# An antibody against a tick COMM domain protein

The surface this antibody covers is built mostly from helices and their connecting loops, and it mixes hydrophobic side chains with charged and polar ones. It belongs to a putative COMM domain-containing protein from Ixodes, and the sequence shown may be just one domain. Every structure and outcome here comes from a computational model, and none from experiment.

Target: MEARSARILGGRPLEPVLADMRVLNKLSDDQFAELTDLALRFLVSKDWAALAEAVDAFAARHGANAALLRPCSKSLVLLAAEALRQNLGSAQVRRDLGSLSLDAAKAATLAERWAAAYSSRGARPNQLLDAQWKFGLTVASSEHELKSSFVQLKLCIEDRSAGDAPRDVHVEMSLPQFYSLCHEMEQAKRTLQSLHGS

Starting antibody Fv: VH: EVQLVESGGGLVQPGGSLRLSCAASGFFLRRYNMHWVRQAPGKGLEWVAYIISYSDYAYYADSVKGRFTISADTSKNTAYLQMNSLRAEDTAVYYCARGLGPYYYFLTGMAYWGQGTLVTVSS VL: DIQMTQSPSSLSASVGDRVTITCRASQSIDNDLAWYQQKPGKAPKLLIYSASSLQSGVPSRFSGSRSGTDFTLTISSLQPEDFATYYCQQSNLFGPPTFGQGTKVEIK

The predicted pose of the binder on its target:
């Protein structure tokens, strides 16, 4: 049966990622592990310029083509970031990388190094249990400033540091900020649903 | 049908500049790697540069690095080679070429070639 | 850079002959090798990609093979339209693309 779209792909076009995997398969397993460790240092910052410099140095050390490796390293970071965003398990990460035609040994290495980098951040993500909100409006008698609307958001989260006991986080934001948050959450939800097939 | 048409060649003095164009039709340039290959009179083929159009990364032969710049304008479906600080040894027919399939740049050759454009660098 | 040593530099052959041309890479390039045919005043034409895969529209008398770092182009029965110069070209990750120096196939 044809391979399904990998969840780790996160809506990105398949063919450029497959091309990057073919390049990565040309590295030795040791070279791949080195590049993986290098790239995963940028998992959070996504400082693409610094990553490109580090990749150029890697390419020089190994006599490799930096122009081919730069997009590969970016793909590694973006695949790892999508795995983090979806909270994928290490086994699922390995399966998805295999479906993207990455060699089995390399897929195992990336999954293990990604899990170690994720674990070194100190915790599993807090889980959102409930969200409540209130709208407010600050009304002025002179109307050049009828833009003072706000949302008070209460997030109930499962907090790792409190033994998984629920904890309330209170946030106040402008109405435009709230709509932007809702839009981003809807996009994330639709992307997640399309990856899971229902 | 895939077609590549080079233009912009001509006679230029040493130290001068030229820009070559490679107009593409029959495919979307942004999905392919584009190459420039040159051939000096009576000599063999020499690879000059390529661009990975969908990521804008470029790679150059050492003989032209720092003097030549490859680029792609996906809105015009055209690749370019900007040649600066030209030398007599840059005299050649310049071909543009496309890889065999979309997003393939390691396992394939250059499947489609233009007719070539002559660049002569002479005082 | 990966050097491609192509041999012979020229050969003379008759129609119907079996012709072989060899390229040796200075290091492992996996299957990242292509073969081109070029006639005078014309652009090169791709014959073989990925060491052994025949390009669409190329006659089946052309074939490519690999043994380690040695690559061979074979023309099983030379035809009048096959008199040309042939080039190999590597496109491996470890270095810039490079061509062999060419093999001119001439009428005997």
């Amino acid at each position: 049966m044809e391979a399904r779209s990998a969840r780790i792909l996160g809506g990105r076009p398949l063919e450029p990622v497959l091309a990057d995997m073919r390049v990565l398969n040309k590295l030795s397993d040791d070279q791949f592990a080195e590049l993986t460790d290098l790239a995963l240092r940028f998992l959070v910052s996504k400082d693409w310029a610094a990553l490109a410099e580090a990749v150029d140095a890697f390419a020089a050390r190994h006599g490799a083509n930096a122009a081919l490796l730069r997009p590969c390293s970016k793909s590694l970071v973006l695949l790892a970031a999508e795995a983090l965003r979806q909270n994928l398990g290490s086994a699922q990460v390995r399966r998805d990388l295999g479906s993207l035609s990455l060699d089995a040994a390399k897929a195992a290495t990336l999954a293990e190094r990604w899990a170690a980098a994720y674990s070194s951040r100190g915790a599993r993500p807090n889980q959102l249990l409930d969200a409540q909100w209130k709208f407010g409006l600050t009304v002025a008698s002179s109307e050049h400033e009828l833009k003072s609307s706000f949302v008070q958001l209460k997030l109930c989260i499962e907090d790792r540091s409190a033994g998984d006991a629920p904890r309330d986080v209170h946030v106040e934001m402008s109405l435009p900020q709230f709509y932007s948050l809702c839009h981003e959450m809807e996009q994330a939800k639709r992307t997640l649903q399309s990856l899971h097939g229902s | 049908e895939v077609q590549l048409v080079e233009s912009g060649g001509g006679l230029v003095q040493p130290g001068g500049s030229l820009r070559l164009s490679c107009a593409a039709s029959g495919f979307f340039l942004r999905r392919y790697n584009m190459h420039w290959v040159r051939q000096a009179p009576g000599k063999g083929l020499e690879w000059v540069a390529y661009i990975i159009s969908y990521s804008d990364y470029a790679y150059y032969a050492d003989s032209v690095k720092g003097r030549f710049t490859i680029s792609a304008d996906t809105s015009k479906n055209t690749a370019y080679l900007q040649m600066n600080s030209l030398r007599a040894e840059d005299t050649a027919v310049y071909y543009c070429a496309r890889g065999l399939g979309p997003y393939y740049y390691f396992l394939t050759g250059m499947a489609y070639w233009g007719q070539g454009t002559l660049v002569t660098v002479s005082s | 850079d990966i050097q491609m040593t192509q041999s012979p530099s020229s050969l003379s052959a008759s129609v119907g002959d079996r012709v072989t041309i060899t390229c040796r890479a200075s290091q492992s390039i996996d299957n990242d090798l292509a073969w081109y045919q070029q006639k005078p005043g014309k652009a090169p034409k791709l014959l073989i990609y990925s060491a052994s895969s025949l390009q669409s529209g190329v006659p089946s008398r052309f074939s490519g093979s690999r043994s380690g770092t040695d690559f061979t182009l074979t023309i099983s029965s030379l035809q009048p339209e096959d008199f040309a110069t042939y080039y190999c070209q590597q496109s491996n990750l470890f270095g810039p693309p490079t061509f062999g120096q060419g093999t001119k196939v001439e009428i005997k």

H: marks heavy-chain residues, L: marks light-chain residues, and unprefixed residues belong to the target. Numbering is sequential along each chain. Each variant is made from the best design so far, called the template, and compared with it.

## Around Leu68 and Pro16

What is the likely effect of H:Tyr50Leu with H:Tyr57Leu?

Prediction: a large loss in binding. In the template's CDR-H2, H:Tyr50 hydrogen-bonds to Asn65 and rests against Leu68, while H:Tyr57 covers Ala67, Arg70 and Pro71. Leucine has neither tyrosine's hydroxyl nor its flat ring, which may matter at either site. The variant cannot be placed reliably on the target, so its new contacts are unknown. The template stays.

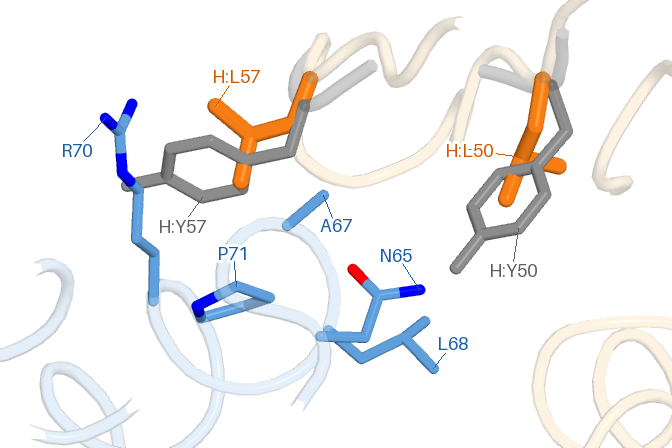
H:Tyr50Leu and H:Tyr57Leu near Asn65, Leu68 and Arg70, with old side chains gray, new ones orange and target residues blue. Each close-up shows one of several predicted models, with close polar atoms joined by dashes; the text follows the consensus of the predictions, so the two can differ.

Does binding survive H:Phe106Tyr with L:Gly95His intact?

Prediction: no, it weakens sharply. H:Phe106, in CDR-H3, lies against Leu68, and L:Gly95, in CDR-L3, just grazes Gly63. The variant has no dependable bound position. A hydroxyl may be unwelcome beside the leucine, or histidine may crowd a spot that suits glycine. Neither change is kept.

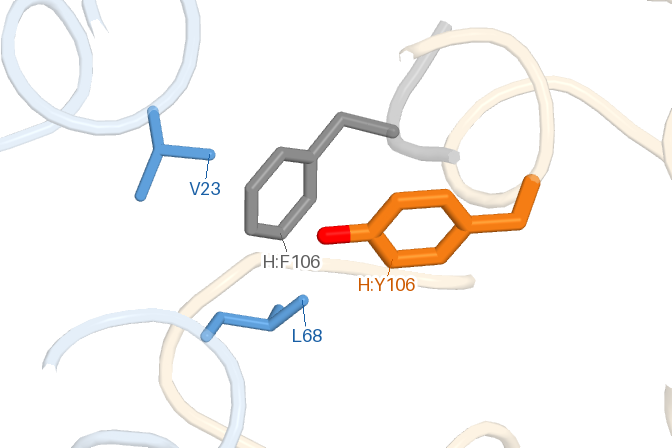
H:Phe106Tyr near Val23 and Leu68, with the variant laid onto the template's pose.

With H:Tyr54Glu and H:Leu107Tyr, would the binder hold the target more firmly?

Prediction: no, far less firmly. H:Tyr54 in CDR-H2 leans on Pro16, a common pairing of aromatic and proline rings, while H:Leu107 in CDR-H3 makes no lasting contact. Glutamate gives up the ring and tyrosine adds bulk, but the variant's placement is too uncertain to blame either. Both are dropped.

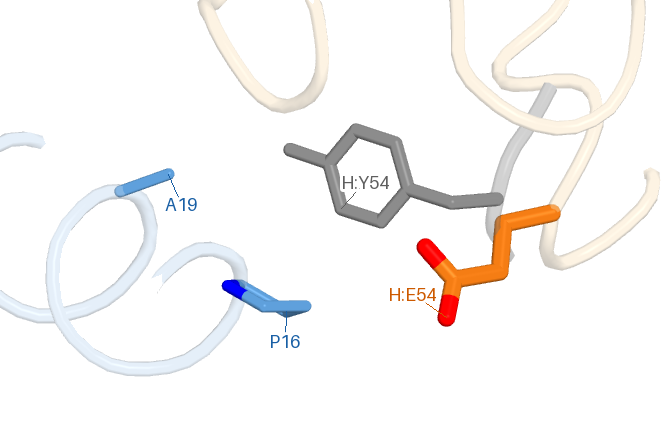
H:Tyr54Glu beside Pro16 and Ala19.

Is the variant with H:Ser55Val and L:Leu93Trp going to bind worse?

Prediction: yes, much worse. H:Ser55 in CDR-H2 has no regular partner on the target. L:Leu93 in CDR-L3 nestles among Lys26, Leu27, Leu68 and Leu69, and its backbone hydrogen-bonds to that of Asn65. Tryptophan plausibly overfills this site, although the valine could contribute. No convincing complex emerges, and the template stands.

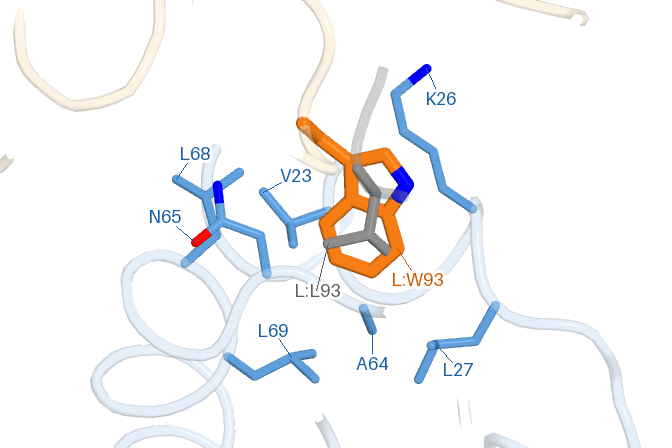
L:Leu93Trp among Lys26, Leu27, Asn65, Leu68 and Leu69.

## The sites at Arg70, Gln31 and Lys26

What is the likely effect of H:Tyr57Glu?

Prediction: a gain in binding. Glutamate keeps the tyrosine's contacts with Ala67, Arg70 and Pro71 and adds a salt bridge to Arg70. Nearby, H:Tyr54 gains a hydrogen bond to Asp20. The carboxylate apparently complements the arginine while the carbon stem preserves the packing. This variant becomes the template.

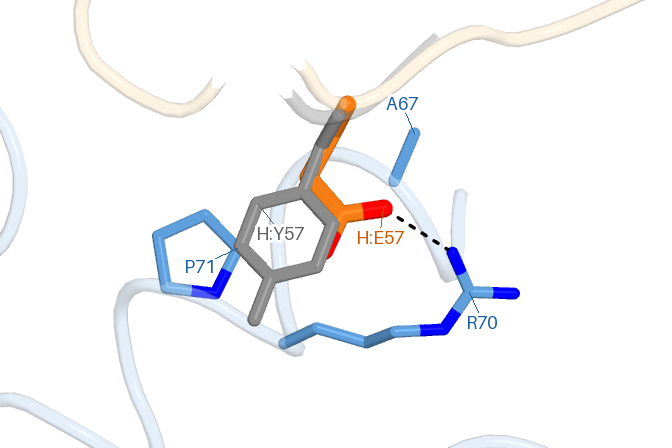
H:Tyr57Glu beside Ala67, Arg70 and Pro71.

Does binding survive L:Phe94Thr intact?

Prediction: no, it falls steeply. This CDR-L3 phenylalanine spans Leu27, Gln31 and Ala64, and with threonine the binder finds no reliable seat. The short, branched side chain probably cannot cover the same surface. Phenylalanine stays.

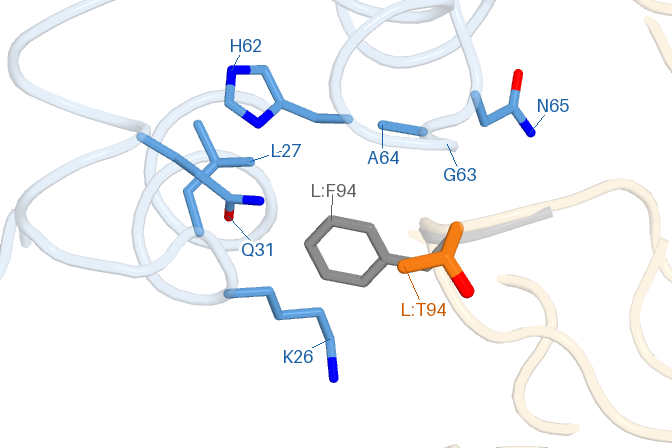
L:Phe94Thr near Leu27, Gln31 and Ala64.

With H:Tyr104Glu and L:Phe94Tyr, would the binder hold on more firmly?

Prediction: yes, more firmly. L:Tyr94 keeps a ring against Gln31 and Ala64 and adds hydrogen bonds to Gln31 and the backbone of Lys26. In CDR-H3, H:Tyr104 touches Ala19, Arg22, Val23 and Leu68, whereas its glutamate replacement only brushes Arg22.

The neighbors adjust too. The backbone of H:Tyr103 hydrogen-bonds to Arg22, and H:Tyr105 leaves Arg22 to contact Val23 and hydrogen-bond to Asp20. The new polar contacts may outweigh the lost packing, but neither change can claim the gain alone. Both enter the template.

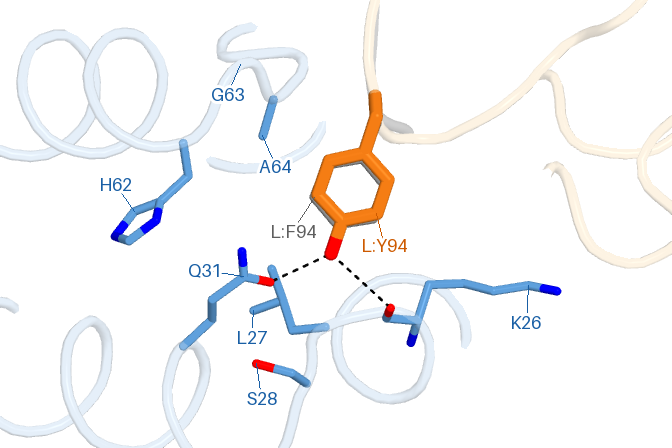
L:Phe94Tyr near Lys26, Gln31 and Ala64.

Is the variant with H:Tyr54Gln and L:Leu93Phe going to bind worse?

Prediction: yes, far worse. Glutamine removes the ring beside Pro16, and phenylalanine puts a rigid ring where leucine fits among Leu27, Leu68 and Leu69. The binding geometry becomes uncertain. As with tryptophan, crowding at L:93 is a reasonable suspicion, though both tests include a second change. The template is unchanged.

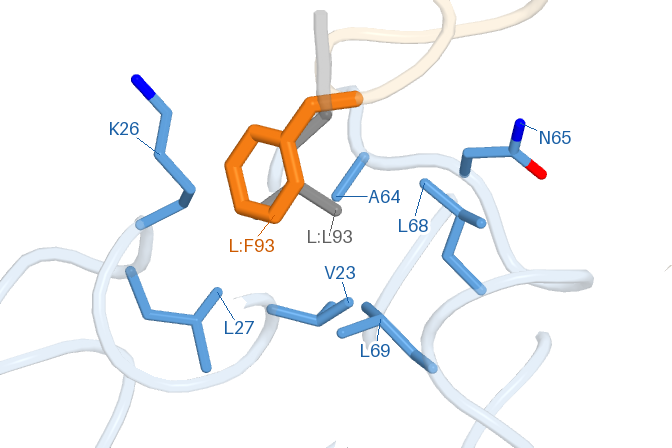
L:Leu93Phe among Lys26, Leu27, Leu68 and Leu69.

What is the likely effect of L:Tyr94Asp?

Prediction: a large loss in binding. The tyrosine supplies both packing against Gln31 and Ala64 and hydrogen bonds to Gln31 and the Lys26 backbone. The aspartate variant yields no trustworthy complex. Together with the threonine result, this suggests that a small polar group cannot stand in for the ring. Tyrosine stays.

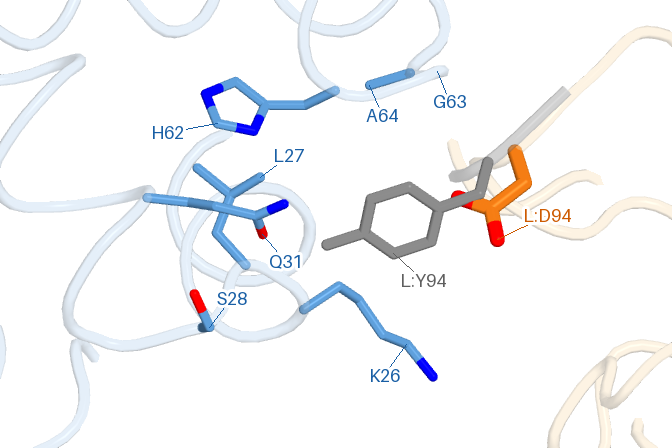
L:Tyr94Asp near Lys26, Gln31 and Ala64.

## The helix carrying Pro16 and its surroundings

Does binding survive H:Tyr54Arg with L:Asp32Glu intact?

Prediction: no, it weakens. Arginine makes only glancing contact with Pro16, where tyrosine rests against it. In CDR-L1, glutamate preserves the aspartate's salt bridge to Lys26. Elsewhere, H:Tyr103 loses its backbone hydrogen bond to Arg22, and L:Tyr94 loses its packing against Gln31. The longer acid may nudge the binder, or the arginine may lack a partner in this arrangement. Neither is kept.

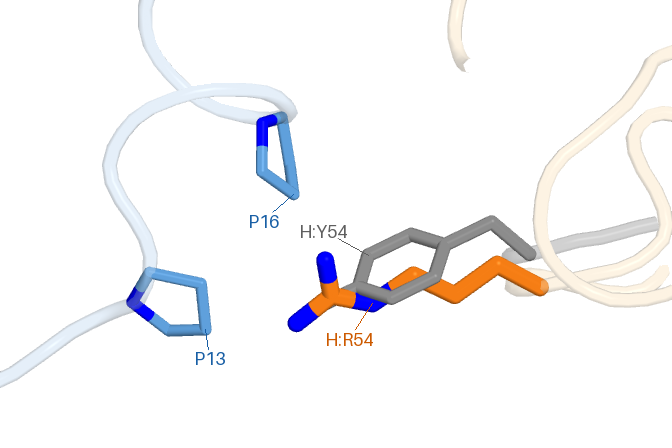
H:Tyr54Arg near Pro13 and Pro16.

With H:Tyr103His and L:Tyr94Thr, would the binder hold on more firmly?

Prediction: no, much less firmly. H:Tyr103 lies against Glu15 and Pro16, and histidine offers them a smaller ring. L:Tyr94 loses its ring entirely, and the variant has no well-defined placement. Threonine at L:94 is already damaging by itself in an earlier template, so this says little about histidine. The template stands.

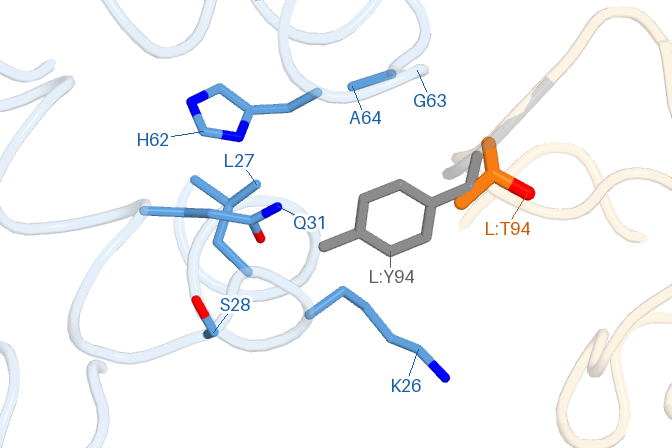
L:Tyr94Thr near Lys26, Gln31 and Ala64.

Is the variant with H:Tyr54Phe and H:Glu57Phe going to bind worse?

Prediction: yes, far worse. H:Phe54 hardly reaches Pro16. H:Phe57 still touches Arg70 and Pro71 but gives up Ala67 and the salt bridge to Arg70. Losing that charge pair fits the earlier gain from glutamate, though the change at H:54 may share responsibility. Both are discarded.

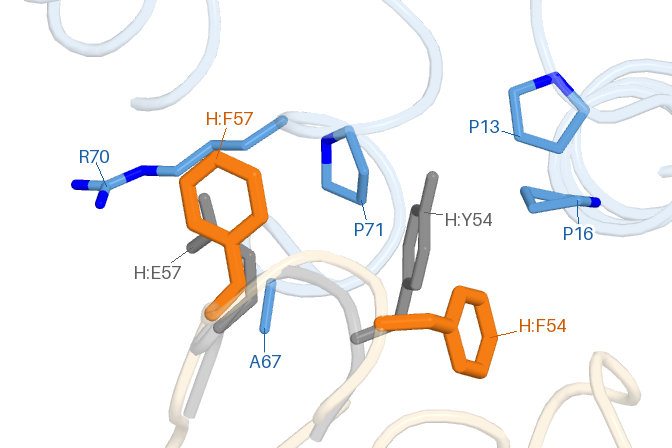
H:Tyr54Phe and H:Glu57Phe near Pro16, Ala67, Arg70 and Pro71.

What is the likely effect of H:Tyr54Arg with H:Tyr59Leu?

Prediction: a gain in binding. This time H:Arg54 trades the Pro16 contact for a salt bridge to Asp20. In the same loop, H:Leu59 only skims Asn65, where tyrosine lies against Asn65 and Ala67. H:Arg31 in CDR-H1 gains a salt bridge to Glu15, H:Tyr105 reaches Pro71, and H:Leu107 meets Val23. The hydrogen bonds from H:Tyr50 to Asn65 and from H:Tyr103 to Arg22 disappear.

The same arginine appears in an earlier, weaker variant, so its value seems to depend on context. Perhaps the smaller residue at H:59 lets the binder settle toward the target's acidic residues. The pair joins the template.

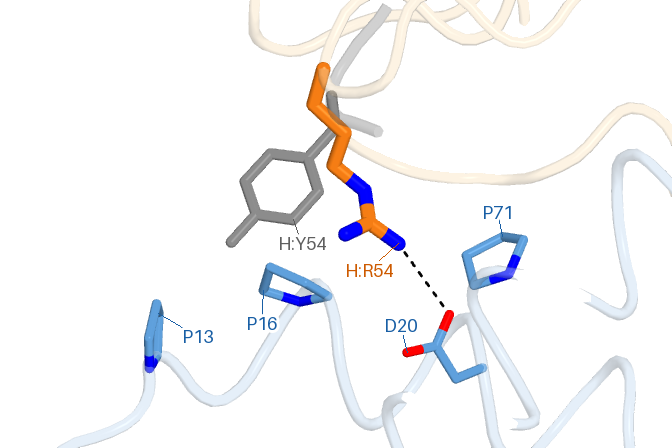
H:Tyr54Arg near Pro16, Asp20 and Pro71.

## Side chains at the margin of the interface

Does binding survive H:Tyr50Asn intact?

Prediction: no, it weakens. The tyrosine now only brushes Leu68, and asparagine has no consistent target contact. H:Ile52 gains contact with Ala67, and H:Arg54 touches Pro16 and hydrogen-bonds to its backbone. However, the H:Arg31 salt bridge to Glu15 is lost, as is the packing of H:Tyr105 against Asp20. The ring may help position the surrounding loops. Tyrosine stays.

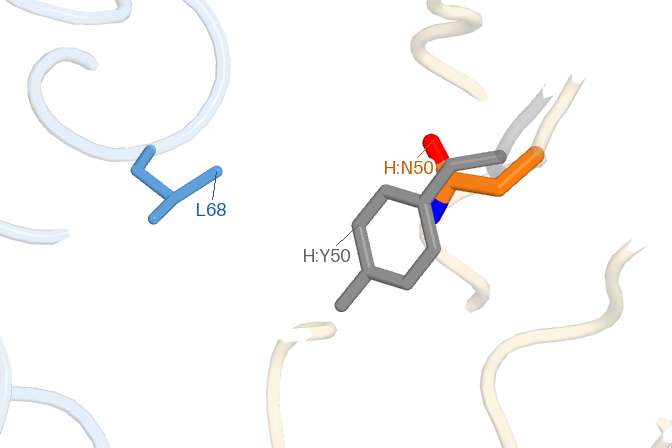
H:Tyr50Asn near Leu68.

With L:Asn92Asp, would the binder hold on more firmly?

Prediction: no, less firmly. Neither side chain at this CDR-L3 position makes sustained contact with the target. H:Tyr105 loses its packing against Asp20, but the contacts offer no clear explanation for the result. Asparagine stays.

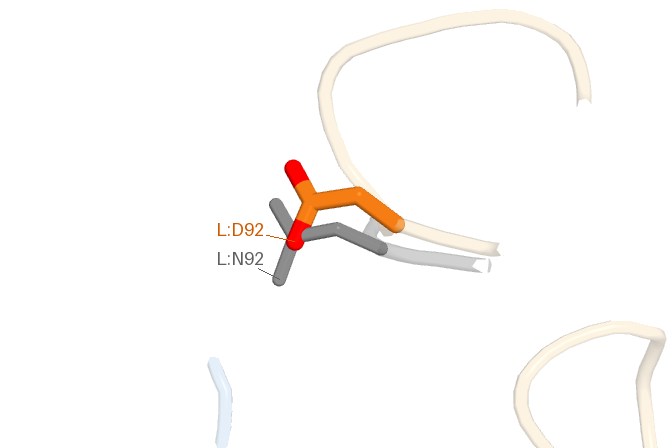
L:Asn92Asp, with no target residue close enough to be drawn.

## The interface as a whole

The best design carries H:Tyr54Arg, H:Tyr57Glu, H:Tyr59Leu, H:Tyr104Glu and L:Phe94Tyr. It is predicted to bind far better than the starting antibody, and its interface is modelled with confidence.

Final antibody Fv: VH: EVQLVESGGGLVQPGGSLRLSCAASGFFLRRYNMHWVRQAPGKGLEWVAYIISRSDEALYADSVKGRFTISADTSKNTAYLQMNSLRAEDTAVYYCARGLGPYEYFLTGMAYWGQGTLVTVSS VL: DIQMTQSPSSLSASVGDRVTITCRASQSIDNDLAWYQQKPGKAPKLLIYSASSLQSGVPSRFSGSRSGTDFTLTISSLQPEDFATYYCQQSNLYGPPTFGQGTKVEIK

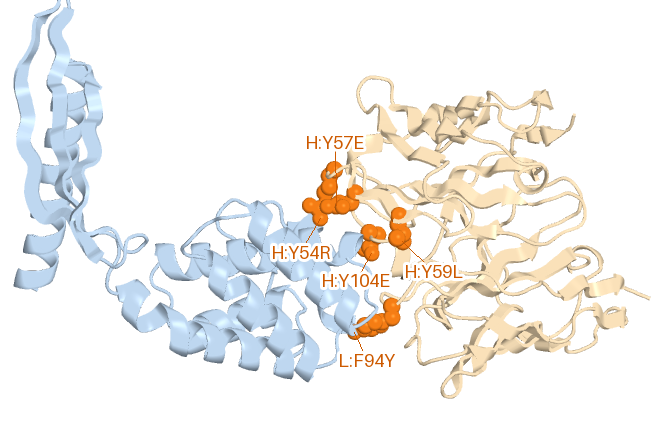
The final complex, with the target pale blue, the binder pale orange and side chains that differ from the start as orange spheres.

The predictions favor a hydrophobic center ringed by matched charges. L:Leu93, H:Tyr105, H:Phe106 and H:Leu107 together cover Val23, Leu27, Leu68 and Leu69, while H:Tyr103 lies against Glu15 and Pro16. L:94 appears to need an aromatic ring, with tyrosine also able to hydrogen-bond to Gln31.

Around that center, the final model pairs H:Glu57 with Arg70, H:Glu104 with Arg22, and L:Asp30 and L:Asp32 with Lys26. H:Arg31 and H:Arg54 meet Glu15 and Asp20. Among these pairs, only the glutamate at H:57 is tested alone, and the arginine at H:54 is favored only alongside H:Leu59.

The predictions argue against small polar residues at L:94 and, less directly, against bulky rings at L:93 or a return to a neutral residue at H:57. They also favor leaving H:Tyr50 and L:Asn92 in place, even though these residues have little or no direct contact with the target.